The target is a flavodoxin domain-containing protein from Fibrobacter, and the sequence used here may cover just one domain of it. Its site is a largely hydrophobic surface formed by strands and neighbouring helices, bordered by loops and charged side chains. The binder is a nanobody (VHH). All structures and binding effects described here are computed, not measured.

Target sequence: MNSIIIYGSRYGSTKRYAERLAEITGLKAVFYTDVKNVADYDRVVYLGALCAGGVMGLKKTVCGLSASQELFVATVGLADPTDAENVNHIRGCIKKQVPASHYDESKIFHLRGAIDYTPMANKSTS

Starting nanobody: QVQLVESGGGSVQAGGSLRLSCVASGDISTILIMGWFRQAPGKEREGVAALVRLYGVPYYADSVKGRFTVSLDNAKNTVYLQMNSLKPEDTALYYCAADYMWPGWLDSPSAYTYWGQGTQVTVSA

In silico complex, binder last:
């Protein structure tokens, strides 16, 4: 079984979530534009930031997947993930980005992002 | 809000098997980790097994490796603990736990926000 963590944001909470998951699992976390051959893996765990067009980098990543590869998706955003309207909107976007063979709501998760980045922390904390 | 309900506990002779279930309900798409803890009388609560739901690869305490199997049925929002080759030392109250983030290590009780009421496992010699 060969697995990879791929993340779709250079900064902030999405990368932090990916790095933490890598620490817990022992897997490597790779920025989505640096992935050489996604087809070499049995399982892909994709963490992507929410943007106006959906999940950043997700469509590019899934273009390389075969039907036999397993896909897990976690979205990272400021919108409240306990609000069903927010979740329904996000999942609607994912449906457009991901082939039906890989769209599985039991493997899709929604995370709350934090905005405490080092550049924004020039004023120190919080 | 997440609710966790354990079932499947009971009494068994040494060498026997039991299967525990934990059903999660509520805001379950925000839950990233689920795990099993146990507490014997007079002892501290200890981690037994856990899963990261995004990845599915389990963690096991050394004392249960090779005998216990944790698994997840995402469609039913259920985590299972298959306990084989049971020993009297496995006698304890078993708790299901879950959390929405990774604030600590998977075997730390402080990493988990949500807890079930527990289900008793008793293994006689």
């Amino acid at each position: 079984m060969n697995s990879i963590i791929i993340y779709g944001s250079r900064y902030g909470s999405t990368k932090r979530y990916a790095e933490r998951l890598a620490e817990i699992t022992g897997l490597k976390a790779v920025f989505y534009t640096d992935v050489k051959n996604v087809a070499d893996y049995d399982r892909v765990v994709y963490l992507g930031a929410l943007c106006a067009g959906g999940v950043m980098g997700l469509k590019k990543t899934v273009c390389g997947l075969s039907a036999s590869q397993e896909l897990f998706v976690a979205t990272v955003g400021l919108a409240d993930p306990t609000d069903a309207e927010n979740v329904n909107h996000i999942r609607g976007c994912i449906k457009k980005q991901v082939p039906a063979s890989h769209y599985d709501e039991s493997k899709i998760f929604h995370l709350r992002g934090a905005i405490d980045y080092t550049p924004m922390a020039n004023k120190s904390t919080s | 809000q997440v609710q966790l309900v354990e079932s499947g506990g009971g009494s068994v002779q040494a060498g026997g098997s039991l299967r525990l279930s934990c059903v999660a309900s509520g805001d379950i798409s925000t839950i990233l980790i689920m795990g099993w803890f146990r507490q014997a009388p007079g002892k501290e609560r200890e981690g037994v097994a856990a899963l990261v739901r995004l990845y599915g690869v389990p963690y096991y305490a050394d004392s249960v490796k090779g005998r216990f199997t944790v698994s997840l049925d995402n469609a039913k929002n259920t985590v299972y603990l298959q306990m084989n080759s049971l020993k009297p030392e496995d006698t304890a109250l078993y708790y299901c736990a879950a959390d929405y983030m990774w604030p600590g290590w998977l075997d730390s009780p402080s990493a988990y926000t949500y807890w079930g009421q527990g289900t008793q496992v008793t293994v006689s010699a």

Numbering is sequential along each chain and follows no antibody scheme. At the start, the nanobody's CDR1 lies against target Pro81, Thr82, His110 and Leu111. CDR2 covers a patch that includes target Leu21, Thr25, Arg43 and Phe109, while CDR3 sets Trp102 against the target helix bearing Tyr17, Arg20, Leu21 and Ile24. Each trial mutates the best nanobody so far, the incumbent, and is compared with it.

Trial 1, G104Y in CDR3, leaves predicted binding about the same. Gly104 makes a backbone hydrogen bond to target Arg20, whereas the tyrosine only grazes Arg20 and Asn122. The ring finds little to rest on, and the starting design stays.

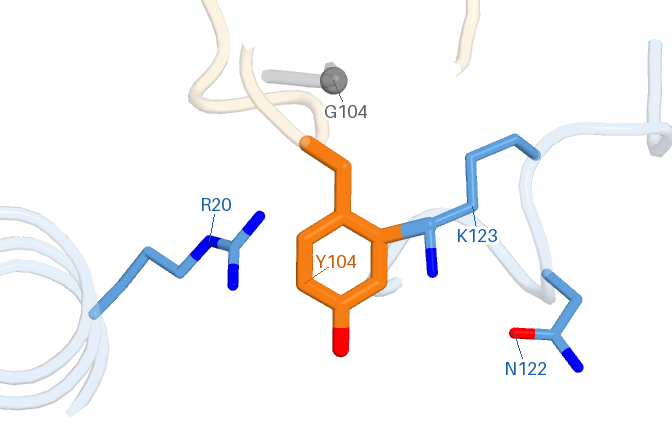
G104Y beside target Arg20, Asn122 and Lys123, with the old side chain gray, the new one orange and target residues blue. Each close-up shows one of several predicted models, with close polar atoms joined by dashes; the discussion ignores those that don't recur across predictions.

Trial 2, Y55N/W102F/W105Y, comes out behind in the prediction. In the incumbent, Tyr55 of CDR2 lies against target Ser3, Thr25, Leu27 and Arg43, Trp102 covers the helix, and Trp105 skims target Arg20. The variant has no reliable pose. Shrinking these aromatic residues plausibly costs packing, but their effects cannot be separated.

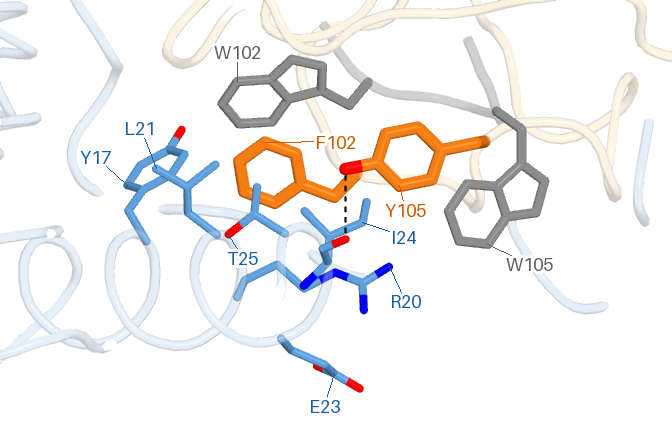
W102F and W105Y with target Tyr17, Arg20, Leu21 and Ile24.

In trial 3, S29D in CDR1, predicted affinity falls sharply. Ser29 shares a backbone-to-backbone hydrogen bond with target His110, and the aspartate variant cannot be placed with confidence. A negative charge may be poorly accommodated beside this pairing.

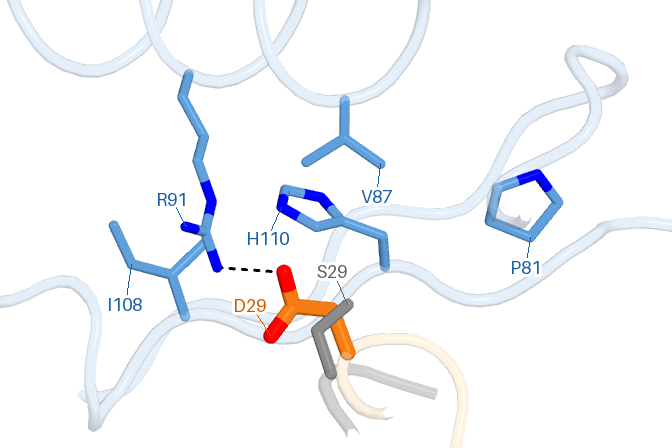
S29D among target Pro81, Val87, Arg91, Ile108 and His110.

Trial 4, D27Y/R53Y/W102V, makes predicted binding much weaker. The original residues, one from each CDR, rest on target Thr82, Phe109 and the helix, respectively. No dependable pose emerges. Valine probably covers far less of the helix than tryptophan, although any of the mutations could contribute.

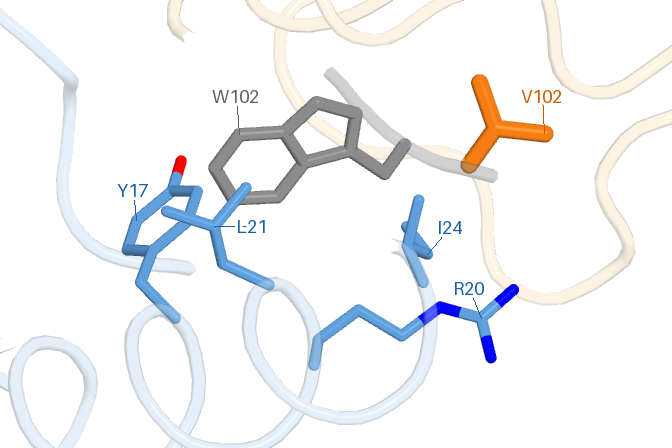
W102V with target Tyr17, Arg20, Leu21 and Ile24.

Trial 5, R53V/L54Y/P103Q, comes out far behind in the prediction. Arg53 and Leu54 of CDR2 both contact target Phe109, with Leu54 also reaching Leu21 and Ala74, while Pro103 of CDR3 brushes target Arg20. Tyrosine may be too bulky for the leucine's hydrophobic niche, but the variant's placement is too uncertain to tell.

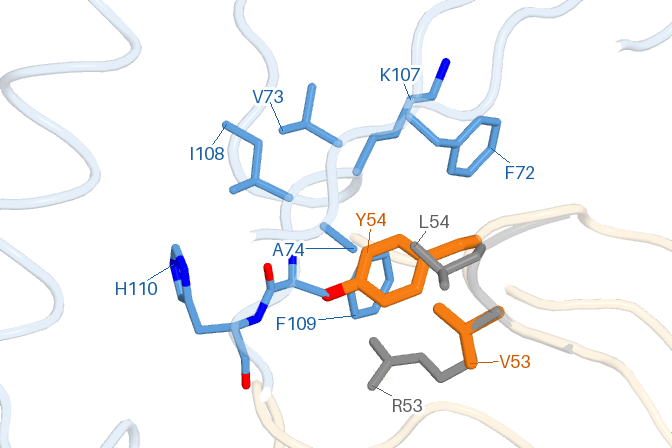
L54Y and R53V laid onto the incumbent's pose, near target Phe72, Ala74 and Phe109.

With R53I/L106Y in trial 6, predicted affinity falls steeply. Arg53 lies on target Phe109, whereas Leu106 of CDR3 hardly reaches target Ile24. That makes the arginine the likelier loss, though the variant yields no trustworthy contacts to confirm it.

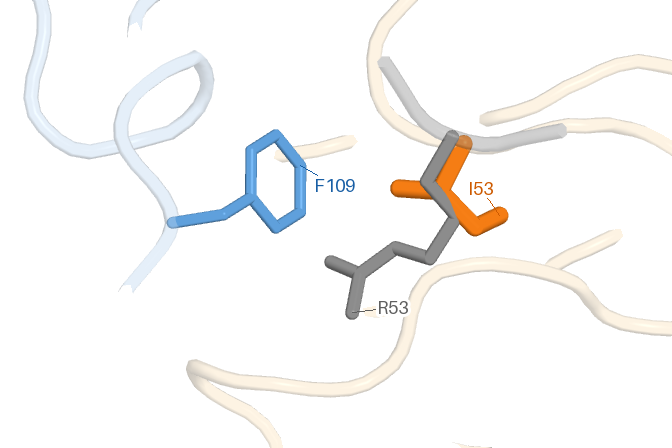
R53I laid onto the incumbent's pose, beside target Phe109.

In trial 7, D27F in CDR1, predicted affinity rises. Both side chains rest on target Thr82, but phenylalanine offers a broad nonpolar face and has no charge to desolvate, which may suit this loop better. Elsewhere, binder Val52 gains contact with target Leu21, and Trp102 with target Tyr117. This variant becomes the incumbent.

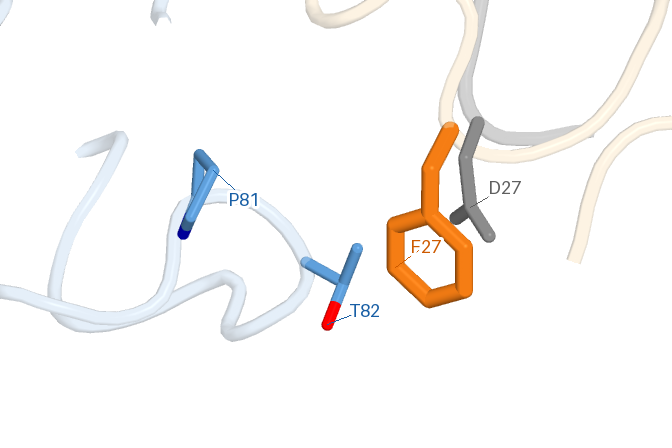
D27F beside target Pro81 and Thr82.

Trial 8, R53Y/P103N, gives much weaker predicted binding. In the new incumbent, Arg53 still meets target Phe109, and Pro103 rests on target Met120. The variant has no well-defined pose. An aromatic partner for Phe109 seems reasonable chemistry, yet it does not succeed in this combination.

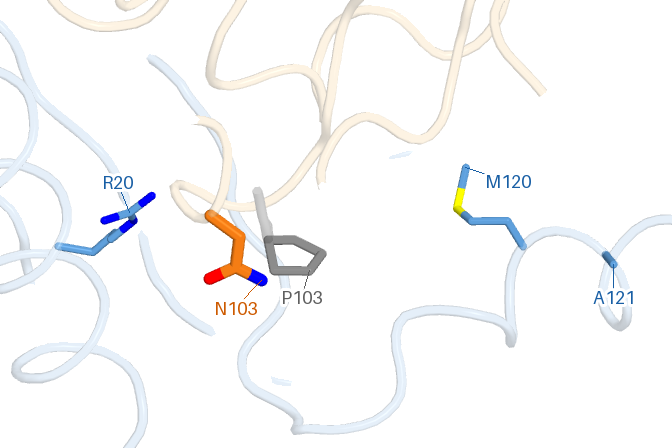
P103N near target Arg20, Met120 and Ala121.

Trial 9, P103S, comes out about level in the prediction. The proline's contact with target Met120 gives way to a glancing one with Arg20. Binder Trp102 leaves target Arg16 and Tyr117 for Leu21, Ile24 and a backbone hydrogen bond to Arg20. These exchanges may cancel, and the incumbent stays.

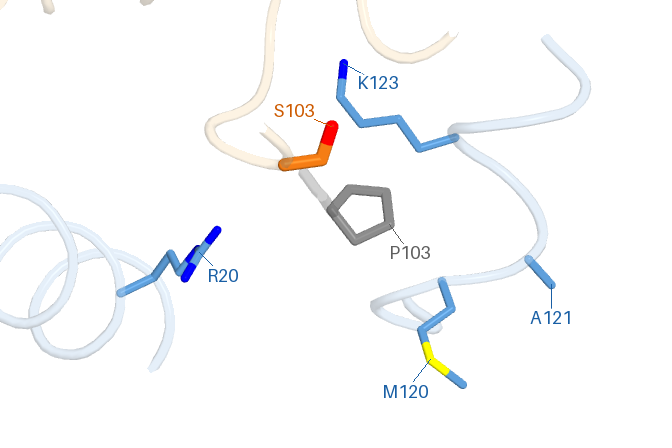
P103S with target Arg20, Met120, Ala121 and Lys123.

In trial 10, R53K, predicted binding is weaker. Lysine keeps both the positive charge and the contact with target Phe109, so arginine's flat guanidinium group, which can stack on aromatic rings, may be what matters. Other contacts also move: binder Leu54 gains target Leu21, and Trp102 trades target Arg16 and Tyr117 for Leu21 and Ile24.

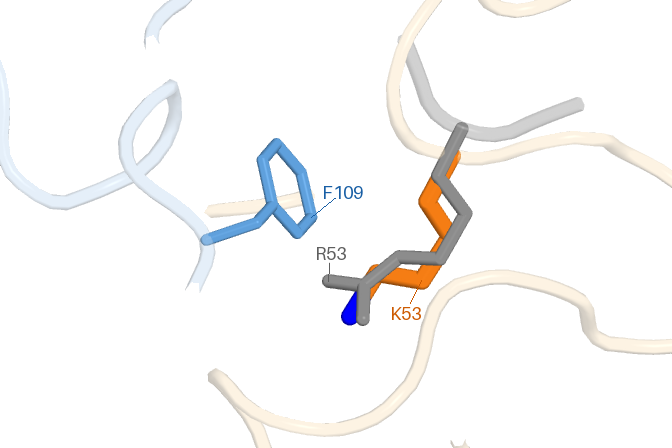
R53K beside target Phe109.

Trial 11, S110A in CDR3, leaves predicted affinity essentially unchanged. Binder Ser110 only skims target Ser124, and alanine has no lasting contact, suggesting that the hydroxyl adds little. Trp102 loses target Tyr117 at no evident cost.

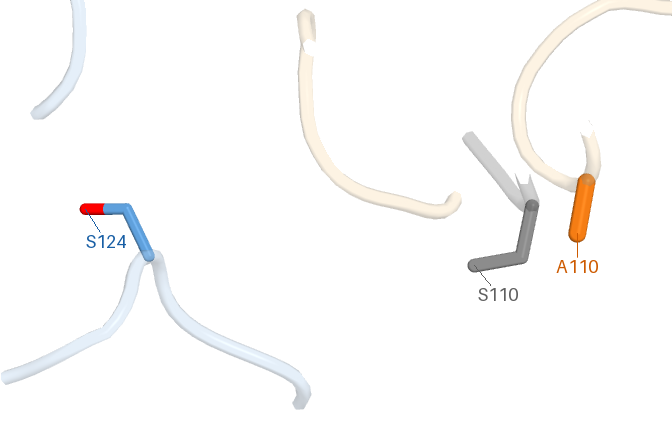
S110A near target Ser124.

Trial 12, S110N, also draws level in the prediction. Asparagine grazes target Lys123 in place of Ser124, while Trp102 gains target Lys123 and loses Tyr17. Binder position 110 appears peripheral, and neither substitution is kept.

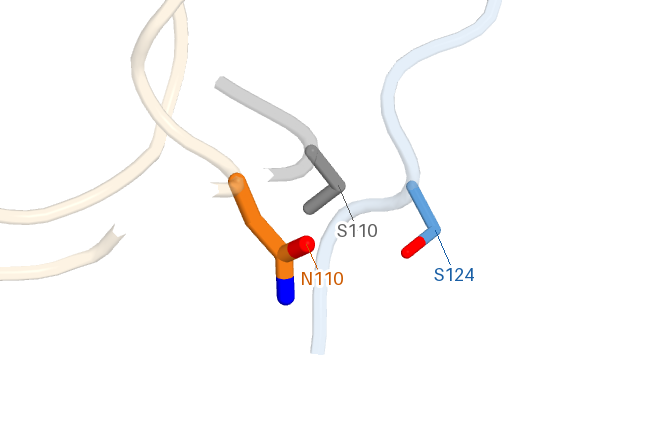
S110N near target Ser124.

Trial 13, L32V/D99R/P103S, comes out far ahead in the prediction. The pose shifts, and residue 32 of CDR1 moves from target Leu111 to Phe109. In CDR3, Asp99 has no stable partner, whereas Arg99 sits near the like-charged target Arg20. Ser103 gives up the proline's contact with target Met120 and just brushes Arg20. Binder Val52 loses target Leu21, and Tyr55 its packing on target Ser3 and Arg43.

These contacts do not explain the gain. P103S alone is neutral, which points to the other mutations or to the combination. All three pass into the new incumbent.

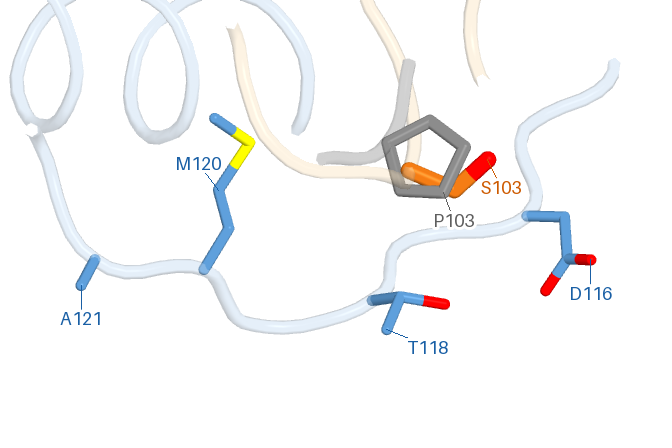
P103S with target Asp116, Thr118, Met120 and Ala121.

With L54I/W102M in trial 14, predicted affinity falls markedly. Leu54 now lies on target Val45, Phe72 and Phe109, and isoleucine, which branches nearer the backbone, misses Phe72. Met102 exchanges the tryptophan's contact with target Tyr117 for Tyr17, Leu21 and Arg20, including a backbone hydrogen bond to the last. Binder Tyr55 and Val57 gain packing, but Val32, Pro58 and Met101 lose target Phe109, Ile24 and Tyr17, respectively. Both replacements are hydrophobic, so shape probably matters at one or both positions.

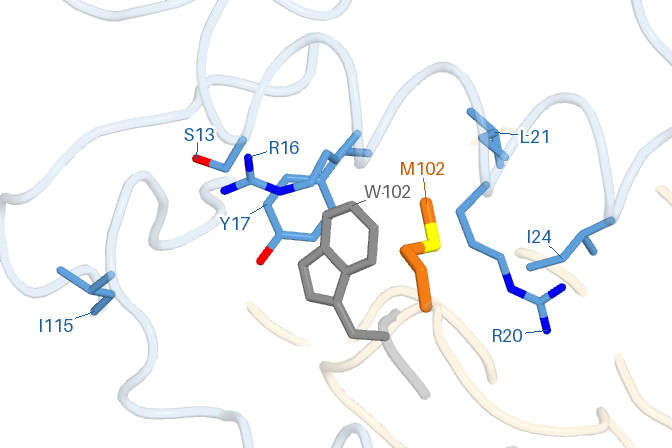
W102M among target Tyr17, Arg20, Leu21, Ile24 and Ile115.

Trial 15, Y55Q/M101V/D107L, ends far behind in the prediction. Tyr55 rests on target Thr25 and Leu27 and has a backbone hydrogen bond to Arg43. In CDR3, Met101 contacts target Tyr17 and Leu21, while Asp107 has no persistent partner. The variant cannot be placed reliably, but lost packing at 55 or 101 is a plausible cause.

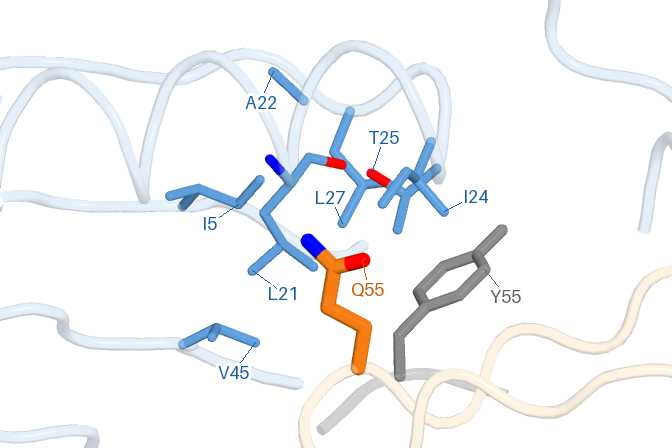
Y55Q laid onto the incumbent's pose, near target Leu21, Thr25, Leu27 and Val45.

In trial 16, M101A/G104W, predicted binding is much weaker. Alanine loses the methionine's contacts with target Tyr17 and Leu21. Trp104 lacks the glycine's backbone hydrogen bond and only grazes target Arg20 and Glu23. The pose shifts, and binder Arg99 leaves target Arg20. Since position 104 tolerates tyrosine in the starting design, the shortened residue 101 is a reasonable suspect, though it is not isolated.

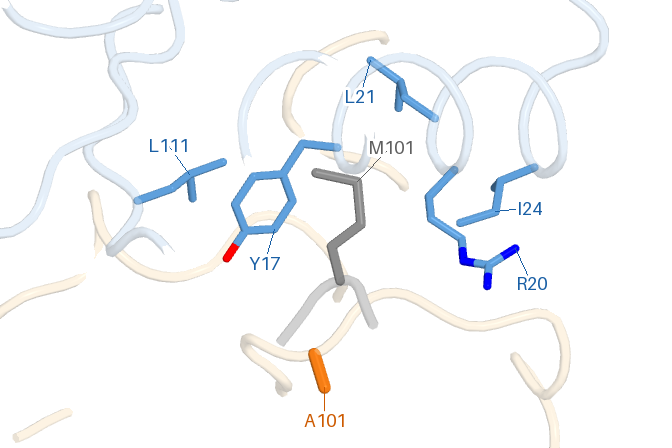
M101A with target Tyr17, Arg20, Leu21, Ile24 and Leu111.

Trial 17, S29R/D107T, makes predicted binding stronger. Arg29 keeps the backbone pairing with target His110, packs against His110 and Arg91, and forms a salt bridge with Glu105 that may offset the like charge of Arg91. Residue 107 has no steady contact before or after, so the arginine is the likelier contributor, although it is not tested alone. As the pose shifts, Met101 moves from target Tyr17 and Leu21 to Asp116, and Trp102 gains target Leu21 and Leu111. Both mutations are carried forward.

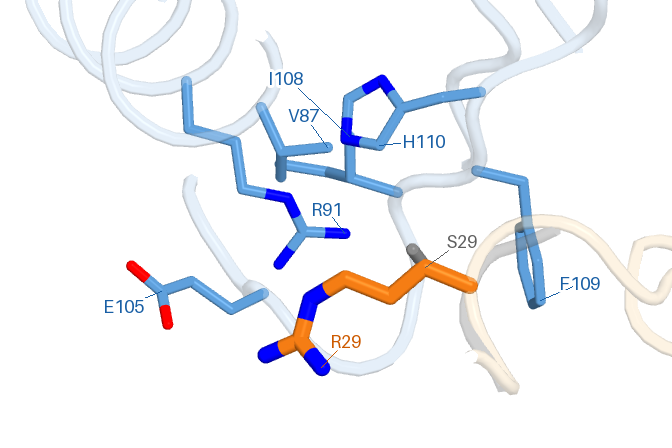
S29R among target Val87, Arg91, Glu105 and His110.

In trial 18, M101K, predicted affinity falls substantially. Met101 rests against target Asp116, but lysine forms no salt bridge there, nor any lasting contact. The pose shifts, and Tyr55 regains target Ser3. The charged side chain may prefer solvent, so a nearby opposite charge does not guarantee a pairing.

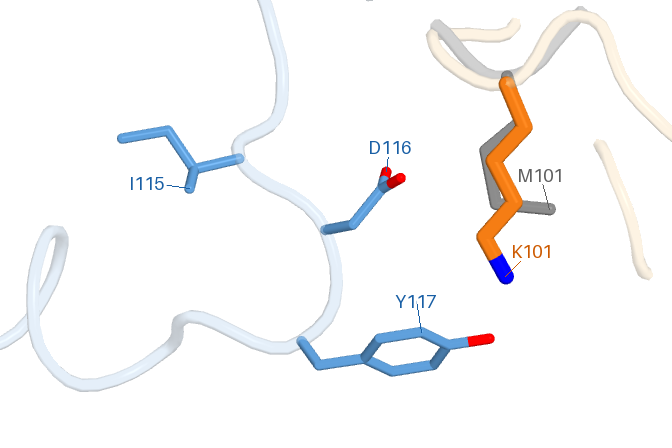
M101K near target Ile115, Asp116 and Tyr117.

The best design of the series is that of trial 17, D27F/S29R/L32V/D99R/P103S/D107T. It comes out far ahead of the start in the prediction, and its interface is modelled with confidence.

Final nanobody: QVQLVESGGGSVQAGGSLRLSCVASGFIRTIVIMGWFRQAPGKEREGVAALVRLYGVPYYADSVKGRFTVSLDNAKNTVYLQMNSLKPEDTALYYCAARYMWSGWLTSPSAYTYWGQGTQVTVSA

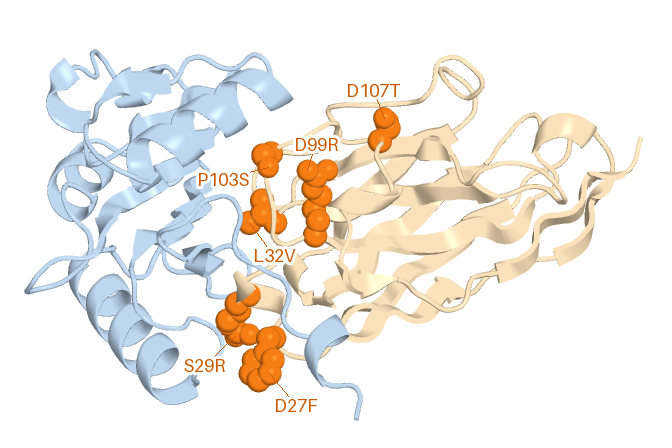
The final complex, with the target pale blue, the binder pale orange and side chains that differ from the start as orange spheres.

Against this target, the predictions favor a binder that engages with all three CDRs. In CDR1 they favor phenylalanine at 27 on target Thr82, and arginine at 29, with its backbone paired to target His110 and its charge directed at Glu105. That glutamate may also explain why aspartate fares badly at 29. In CDR2 they favor arginine at 53 on target Phe109, even over lysine. The best design also keeps Leu54 on the hydrophobic strands, Tyr55 on target Thr25 and Leu27, and, in CDR3, the large ring of Trp102 among target Tyr17, Arg20, Leu21, Leu111 and Ile115, although these three are tested only in combinations. Position 101 is best served by the long, uncharged methionine, and Val32, Arg99 and Ser103 are favored as a set.

The predictions argue against aspartate at 29, lysine at 101, replacing Arg53, and combinations that shrink or reshape the hydrophobic side chains at 54, 55, 101 and 102. The single substitutions tried at binder positions 103, 104 and 110 make little predicted difference.